Biochemist: The target is the copper chaperone PCu(A)C from a Gemmatimonadota bacterium, possibly just one domain of it: MRAPHLPLALLLALGACKSGPPVASATLGDLRITEGFAFRPITPASGAAYFRVRNTGSVADTLLEASSPITKGAMFHGGDMAHVDAIPLPPGGELWLKPGGTHLMLSDYSPRPEAGDSLPVTLRFAHAGSITLKLPVRRYNQ

The starting binder is an antibody Fv: VH: QVQLQQPGTELVKPGASVKLSCKASGYTFTDYDMHWVKQRPGQGLEWIGHIRTGDGETNYNEKFKRMATLTVDKSSSTAYMQLSSLTSEDSAVYYCARESELEGSQFGYWGQGTSVTVSS VL: EIQMTQTTSSLSASLGDRVTISCRASQDVGLFLNWYQQKPDGTVKLLIYYAKDRVSGVPSRFSGSGSGTDYSLTISNLEQEDIATYFCQQSYSLGFTFGGGTKLEIK

Predicted structure:
């Protein structure tokens, strides 16, 4: 009697190399946050941060504010640099802060982060609550 | 200019099915969700459901989930709603409405509606 | 599901009047509240979104207000073309619902 010997098929799927810079991602209730990063501010006066939020829930939410323990100020700006108050996120809706568009402006850094650091940013949502992201800090044009 | 073309009337026998069309023009069809809304004569509006035109993902009002099926044909920029097992209570005007580009979620552009009559 | 109530189903007013149409939600809808106009021929237009913001091209005599569960549409300087039925609608929770409508007539 011969038992069949099936060799362990060790299918090593070599992981695809990611060519992009690192991003932060997180889940808060029904919110899926991705594409999080910040640029190293050129001066301590101000710098920009970016992220993407998808509301996968059946209930609307609203991004009310952001903050960081290393900045004195935070506000949302549209692509025209006008101040934007709260940002609505309807069911199935998406918000994408990206360079050239809506962005989070952080001001008065103490200390100014270096490229490669993690920048803590807390987002407060009306329905889902608050979450702190650790945003990878990038150099401009790098 | 955004336009949503719907046939004006449909006559259907009880127990039959009907497939209503909504032909879109004046914008990129796959960039905006399509909604469907029912209005019985002299009554209010009821949301039936919507379809994400880019990938076909759907959400339905639970009341309509067993009788309505939403589909799209990207090549003709046309959204469809099939209604099954019709009764006289399904006689209504059925609107398609495109999601707006505005903050929040709204029905930004409406078709003229198709009047469905279910008669013996 | 969130119920939307427009307690006034029909309203008569004179040209030039100021009218207010009320809408009450069964729960807080967080400013996710829209207003639509349906003309007698069945044509439907979005007037107000996010409780208070006018769609481009909507006359300034239309305004929206409210928060939480209580919202209003105000029409100042009523004109003949304002003969229509007005619906509120919540976009806060999937399973979007409309108020029963308020039919506006000119005496």

Where do they meet?

Structural biologist: All structures and outcomes here come from computation, not measurement. H: and L: mark the antibody's heavy and light chains, target residues have no prefix, and numbering runs sequentially along each chain.

L:Phe32 lies against Ala60 and the Pro88–Leu89–Pro90 stretch. L:Tyr50 and H:Glu103 also meet Pro88, and H:Ser105 meets Pro90. L:Tyr92 and L:Leu94 form backbone-to-backbone hydrogen bonds with a target loop, at Ala60 and Ser58 respectively. H:Arg52 sits near another positive charge, Arg54.

Biochemist: What does L:Phe32→Tyr do in CDR-L1?

Structural biologist: It is expected to reduce affinity sharply. Phenylalanine offers a nonpolar ring to the nonpolar patch around Ala60 and Pro88. The added hydroxyl may make that ring harder to accommodate, but the mutant cannot be placed reliably on the target, so its contacts are unknown.

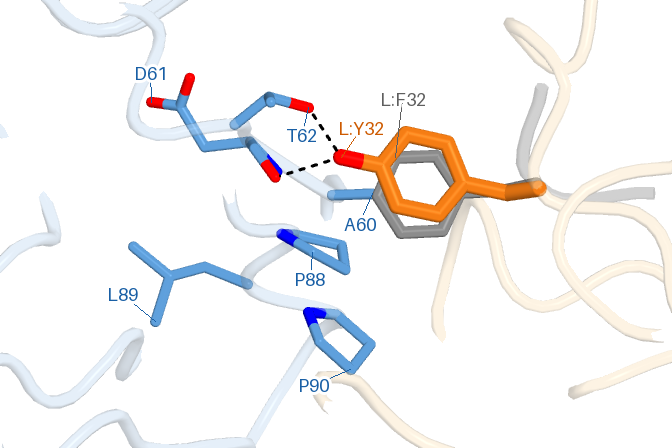
L:Phe32→Tyr near Ala60 and Pro88–Pro90, with the old side chain gray, the new one orange and target residues blue. These views use one predicted model apiece and draw its polar contacts as dashes; the discussion ignores those that don't recur across predictions.

Biochemist: And L:Phe32→Tyr together with H:Arg52→Lys in CDR-H2 and H:Ser105→Gly in CDR-H3?

Structural biologist: This too is predicted to diminish binding greatly. Lysine keeps the positive charge, and glycine removes the side chain beside Pro90. Again no dependable arrangement emerges, and the tyrosine alone could account for that. The starting design remains our reference.

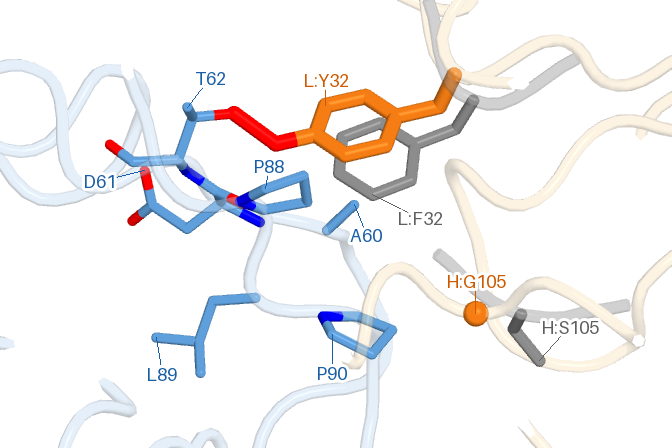
L:Phe32→Tyr and H:Ser105→Gly around Ala60, Pro88 and Pro90.

Biochemist: What about H:Asp33→Ser in CDR-H1, with H:Glu103→Tyr and H:Gly104→Pro in CDR-H3?

Structural biologist: Together they are expected to enhance affinity, and this mutant becomes the reference. H:Tyr103 keeps the Pro88 contact, and aromatic rings generally pair well with proline. H:Gly104 only grazes Pro88 and Pro90, whereas H:Pro104 rests on Gly93 and Glu94 and may stiffen its loop. Neither H:Asp33 nor H:Ser33 has a lasting contact. The antibody also shifts, bringing H:Asp31 against Trp96 and into a salt bridge with Lys98. No single mutation can take the credit.

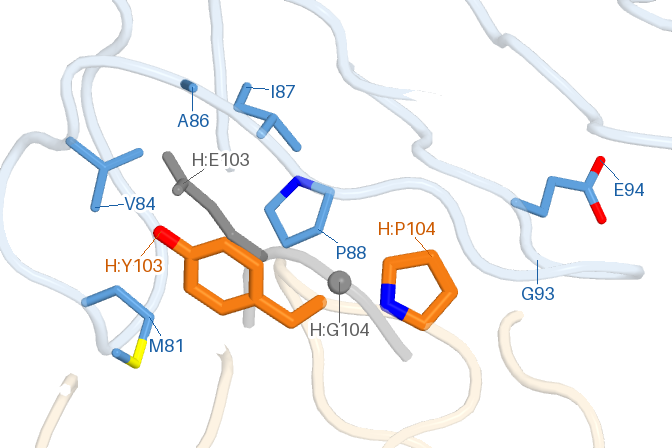
H:Glu103→Tyr and H:Gly104→Pro near Pro88, Gly93 and Glu94, with the old binder overlaid on the new pose.

Biochemist: How does L:Ser91→Val fare in CDR-L3?

Structural biologist: Predicted binding is essentially unchanged, so the reference keeps serine. Either side chain touches Pro90. H:Pro104 gains contact with Pro90 while H:Ser105 loses its hydrogen bond to the Pro91 backbone, perhaps an even trade.

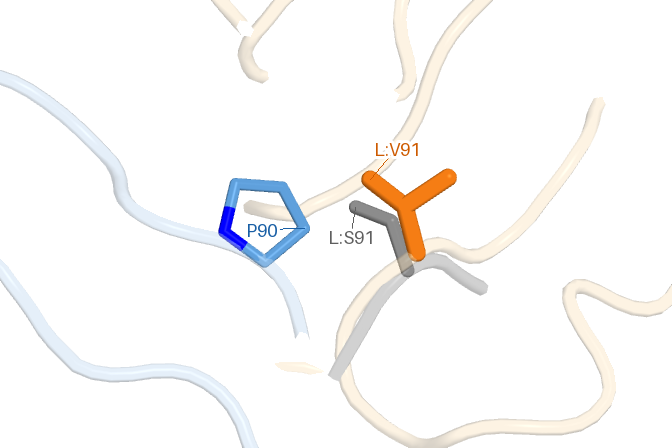
L:Ser91→Val beside Pro90.

Biochemist: Suppose we combine H:Glu57→Tyr in CDR-H2 with L:Ser56→Asn in CDR-L2?

Structural biologist: That pair is expected to reduce affinity substantially. H:Glu57 forms a salt bridge with Arg54, whereas tyrosine finds no stable partner, and the bridge from H:Arg52 to Glu94 goes too. L:Asn56 merely brushes Asp80, where serine has no regular contact. Lost charge pairing is the likelier cause, though the mutations are not separated.

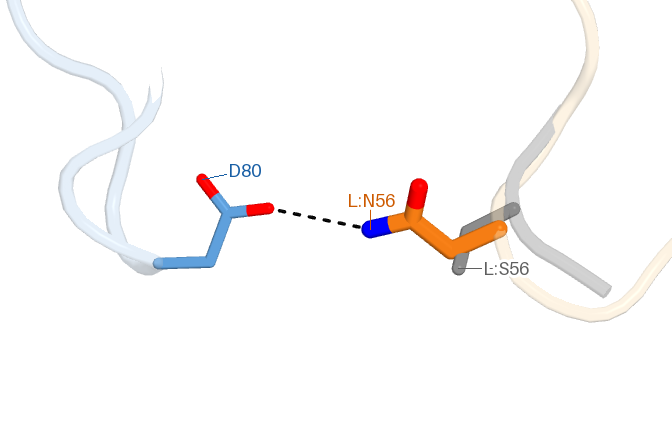
L:Ser56→Asn near Asp80.

Biochemist: What happens with H:Arg52→Lys and H:Ser105→Asn?

Structural biologist: They are predicted to diminish binding. Lysine gains a hydrogen bond to the Gly92 backbone but gives up the Glu94 salt bridge while staying close to Arg54. Asparagine reproduces serine's contacts with Pro90 and Pro91. Keeping the repulsion without the compensating bridge may be the cost.

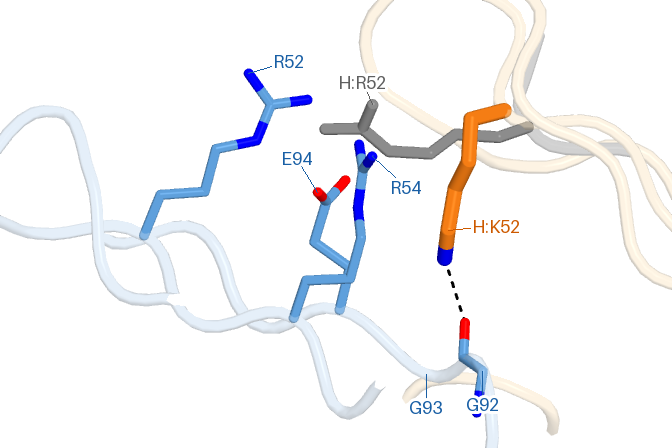
H:Arg52→Lys among the target's Arg52, Arg54, Gly92 and Glu94.

Biochemist: And H:Ser105→Tyr with H:Gln106→Phe, both in CDR-H3?

Structural biologist: The expected effect is to reduce affinity. Tyrosine spreads from Pro90 along to Gly93, moving the hydrogen bond from the backbone of Pro91 to that of Gly92. Phenylalanine reaches Pro88, which glutamine does not. These broader contacts do not explain the decline.

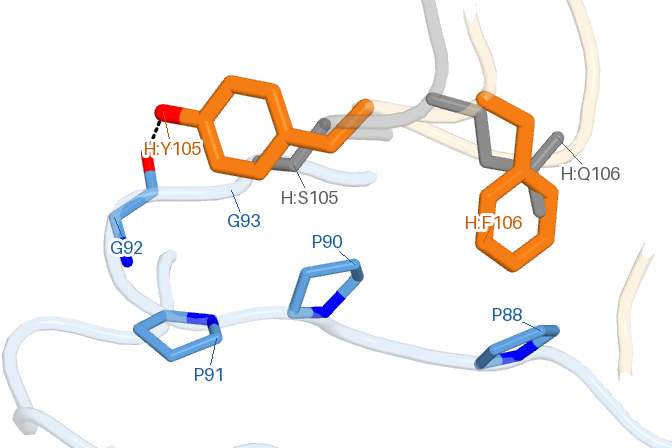
H:Ser105→Tyr and H:Gln106→Phe along Pro88 and Pro90–Gly93.

Biochemist: What does H:Arg52→Tyr do by itself?

Structural biologist: It is predicted to boost binding and joins the reference. Tyrosine forfeits the Glu94 salt bridge but lies against Arg54, Gly92 and Glu94, hydrogen bonding to the Gly92 backbone. H:Glu57 also gains a salt bridge with Arg32. A neutral ring probably suits this spot because it covers the surface without repelling the target's Arg52 and Arg54.

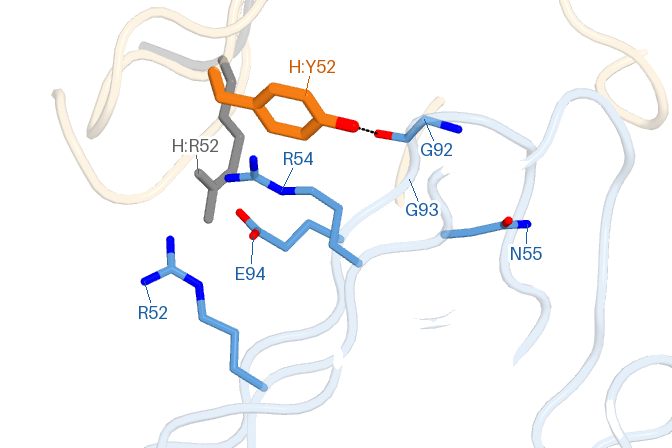
H:Arg52→Tyr beside Arg54, Gly92 and Glu94.

Biochemist: How about H:Glu57→Asp, H:Pro104→Asn and, in CDR-L3, L:Tyr92→Gly?

Structural biologist: This mutant is expected to reduce affinity. Aspartate keeps the charge but seems too short to bridge to Arg32 and Arg54. H:Asn104 meets Pro88 instead of Gly93 and Glu94, while H:Tyr103 leaves Pro88 for Glu94 and Leu95. L:Gly92 retains the backbone bond to Ala60 but loses the ring's packing against Val59 and Ala60. Any of these could contribute.

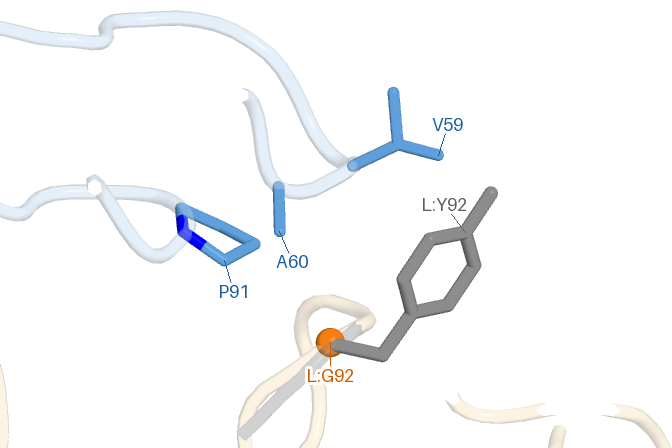
L:Tyr92→Gly near Val59, Ala60 and Pro91.

Biochemist: What comes of H:Ser33→Tyr?

Structural biologist: It is predicted to diminish binding. Unlike serine, tyrosine reaches Arg54 and Gly92, but the antibody moves. H:Asp31 loses Trp96 and Lys98, and H:His50 loses Gly92. New interactions, including a salt bridge from H:Glu99 to Arg54, apparently fail to compensate.

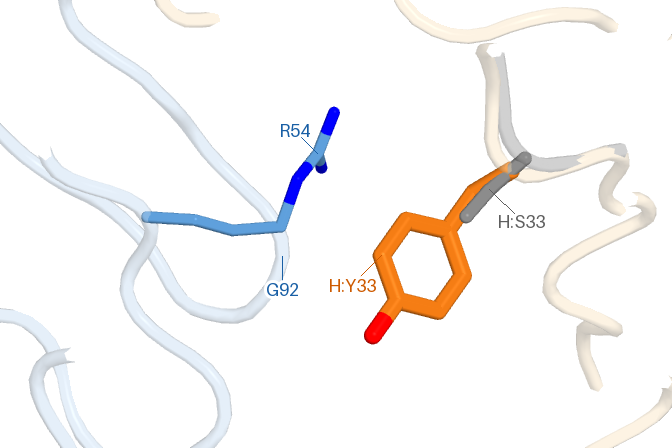
H:Ser33→Tyr near Arg54 and Gly92, with the old binder superimposed on the new pose.

Biochemist: And H:Tyr52→Ile?

Structural biologist: Isoleucine is expected to reduce affinity markedly. It still touches Arg54 but loses Gly92 and Glu94, and its side chain cannot hydrogen bond. The H:Glu57 bridge to Arg32 and the L:Leu94 packing against Ser58 also disappear. So neutrality alone seems insufficient, and tyrosine's reach and hydroxyl probably matter.

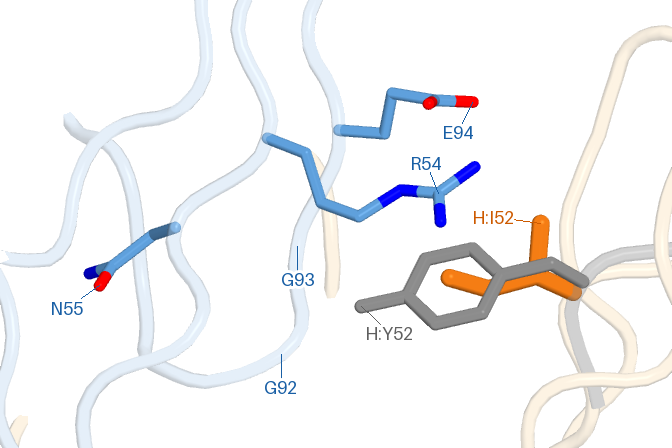
H:Tyr52→Ile beside Arg54, Gly92 and Glu94.

Biochemist: What about H:Asn59→Phe in CDR-H2 with L:Ser93→Asn in CDR-L3?

Structural biologist: The combination is predicted to diminish binding. Phenylalanine turns a glancing contact with Gly92 into packing against Thr56 and Gly92. L:Asn93, like serine, only skims Ser58 and Pro91, now adding Val59. H:His50 gains a hydrogen bond to Gly92 and H:Leu102 loses Val84, leaving no clear explanation.

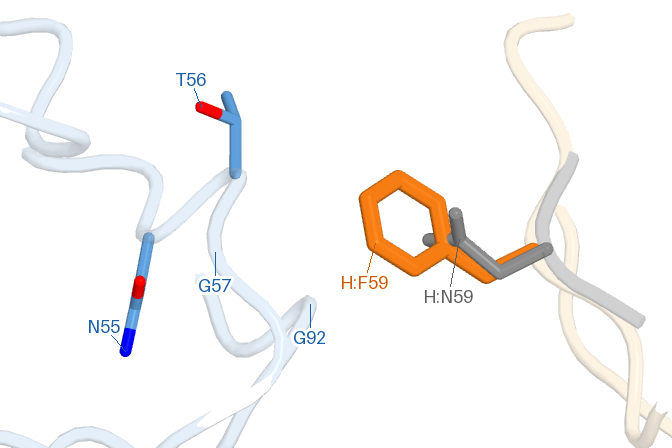
H:Asn59→Phe near Thr56 and Gly92.

Biochemist: Consider H:His50→Arg in CDR-H2, H:Tyr103→Phe and the framework mutation L:Tyr49→Ile.

Structural biologist: As a set, they are expected to reduce affinity. Arginine stays against Gly92 and adds hydrogen bonds to the Pro91 and Gly92 backbones. Phenylalanine keeps Pro88 and adds Met81 and Val84. Neither L:Tyr49 nor L:Ile49 consistently touches the target. The contacts reveal no cause, though extra positive charge may be unwelcome near the target's arginines.

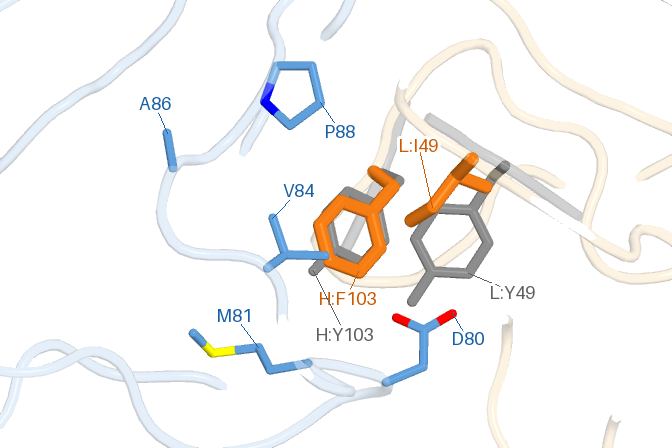
H:Tyr103→Phe and L:Tyr49→Ile with Met81, Val84 and Pro88.

Biochemist: What if H:Ser105→Tyr accompanies L:Phe32→Tyr?

Structural biologist: That is predicted to diminish binding severely. H:Tyr105 extends from Pro90 to Gly93 and bonds to the Pro91 backbone. L:Tyr32 hydrogen bonds to Thr62 and the Asp61 backbone but lets go of Pro90. Meanwhile L:Leu94 loses its backbone bond with Ser58, H:His50 loses Gly92, and H:Pro104 loses Glu94. The new bonds may come at the expense of the surrounding fit.

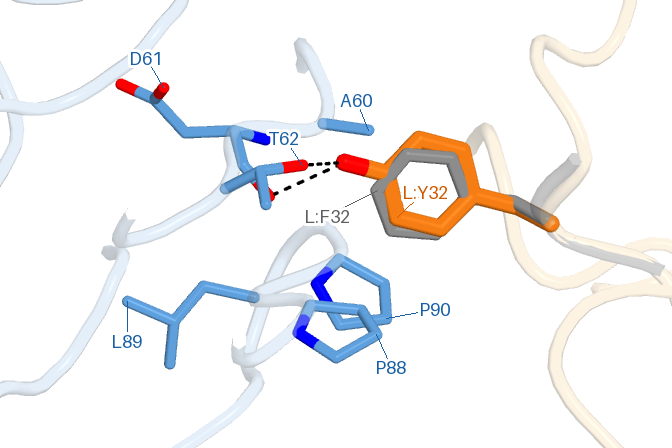
L:Phe32→Tyr among Ala60, Asp61, Thr62, Pro88 and Pro90.

Biochemist: How do H:Asp31→Glu in CDR-H1, L:Phe32→Gln and L:Ser91→Leu fare?

Structural biologist: They are expected to leave affinity about the same, so the reference stands. Glutamate preserves the Trp96 contact and Lys98 bridge. Glutamine keeps Ala60 but trades Pro88 and Pro90 for hydrogen bonds to Asp61 and Thr62, and L:Leu94 loses Ser58. L:Leu91 stays against Pro90, now joined by L:Phe96, which may compensate. A polar replacement for L:Phe32 is therefore tolerable, at least in this company.

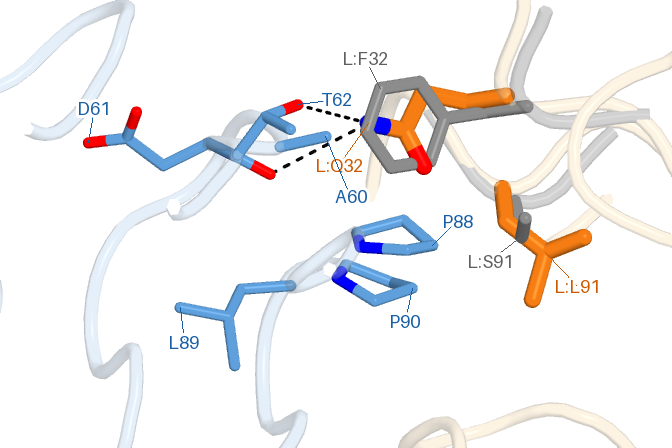
L:Phe32→Gln and L:Ser91→Leu around Ala60–Thr62 and Pro88–Pro90.

Biochemist: And H:Leu102→Gly in CDR-H3 with L:Gly30→Glu in CDR-L1?

Structural biologist: This mutant is predicted to boost binding and becomes the reference. Glycine gives up leucine's contacts with Val84 and Thr102, and neither L:Gly30 nor L:Glu30 has a persistent partner. H:Pro104 moves from Gly93 and Glu94 onto Pro90, which H:Ser105 releases. Glycine might let the loop settle differently, but the contacts do not establish why the pair helps.

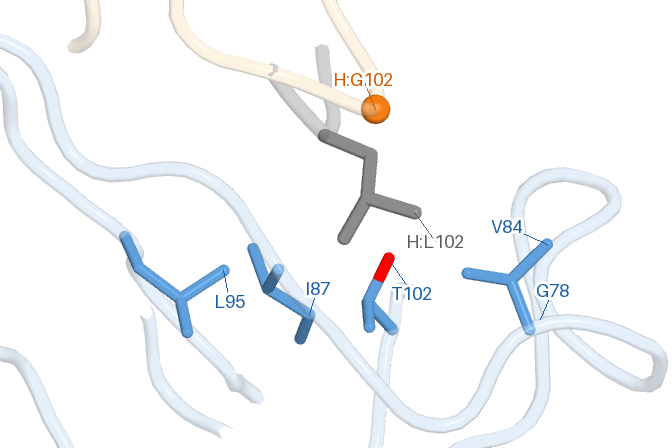
H:Leu102→Gly near Val84 and the target's Thr102.

Biochemist: Which design is best overall?

Structural biologist: That latest reference, which is expected to enhance affinity greatly over the start. It carries H:Asp33→Ser, H:Arg52→Tyr, H:Leu102→Gly, H:Glu103→Tyr, H:Gly104→Pro and L:Gly30→Glu: VH: QVQLQQPGTELVKPGASVKLSCKASGYTFTDYSMHWVKQRPGQGLEWIGHIYTGDGETNYNEKFKRMATLTVDKSSSTAYMQLSSLTSEDSAVYYCARESEGYPSQFGYWGQGTSVTVSS VL: EIQMTQTTSSLSASLGDRVTISCRASQDVELFLNWYQQKPDGTVKLLIYYAKDRVSGVPSRFSGSGSGTDYSLTISNLEQEDIATYFCQQSYSLGFTFGGGTKLEIK

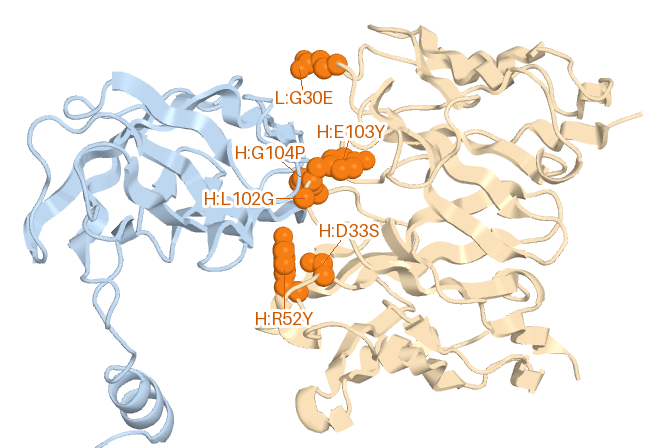
The final complex, with the target pale blue, the binder pale orange and side chains that differ from the start as orange spheres.

Biochemist: So what does this target want from a binder?

Structural biologist: The predictions favor rings against the Pro88–Pro91 stretch, supplied by L:Phe32, L:Tyr50, L:Phe96, H:Tyr103 and H:Pro104, with L:Tyr92 and L:Leu94 pairing with the backbone of the Ser58–Ala60 loop. They also favor acids facing the basic residues: H:Asp31 at Lys98, H:Asp55 at Arg54, and H:Glu57, long enough to reach both Arg32 and Arg54. The clearest individual gain is H:Tyr52, a neutral aromatic that lies against Arg54 and hydrogen bonds to Gly92.

They disfavor tyrosine in place of L:Phe32 or H:Ser33, and arginine or isoleucine in place of H:Tyr52. Replacing H:Glu57 or enlarging H:Ser105 also looks unfavorable, though that evidence comes only from combined mutations. Added contacts alone are a poor guide, since several mutants touch more of the target yet are predicted to bind less well.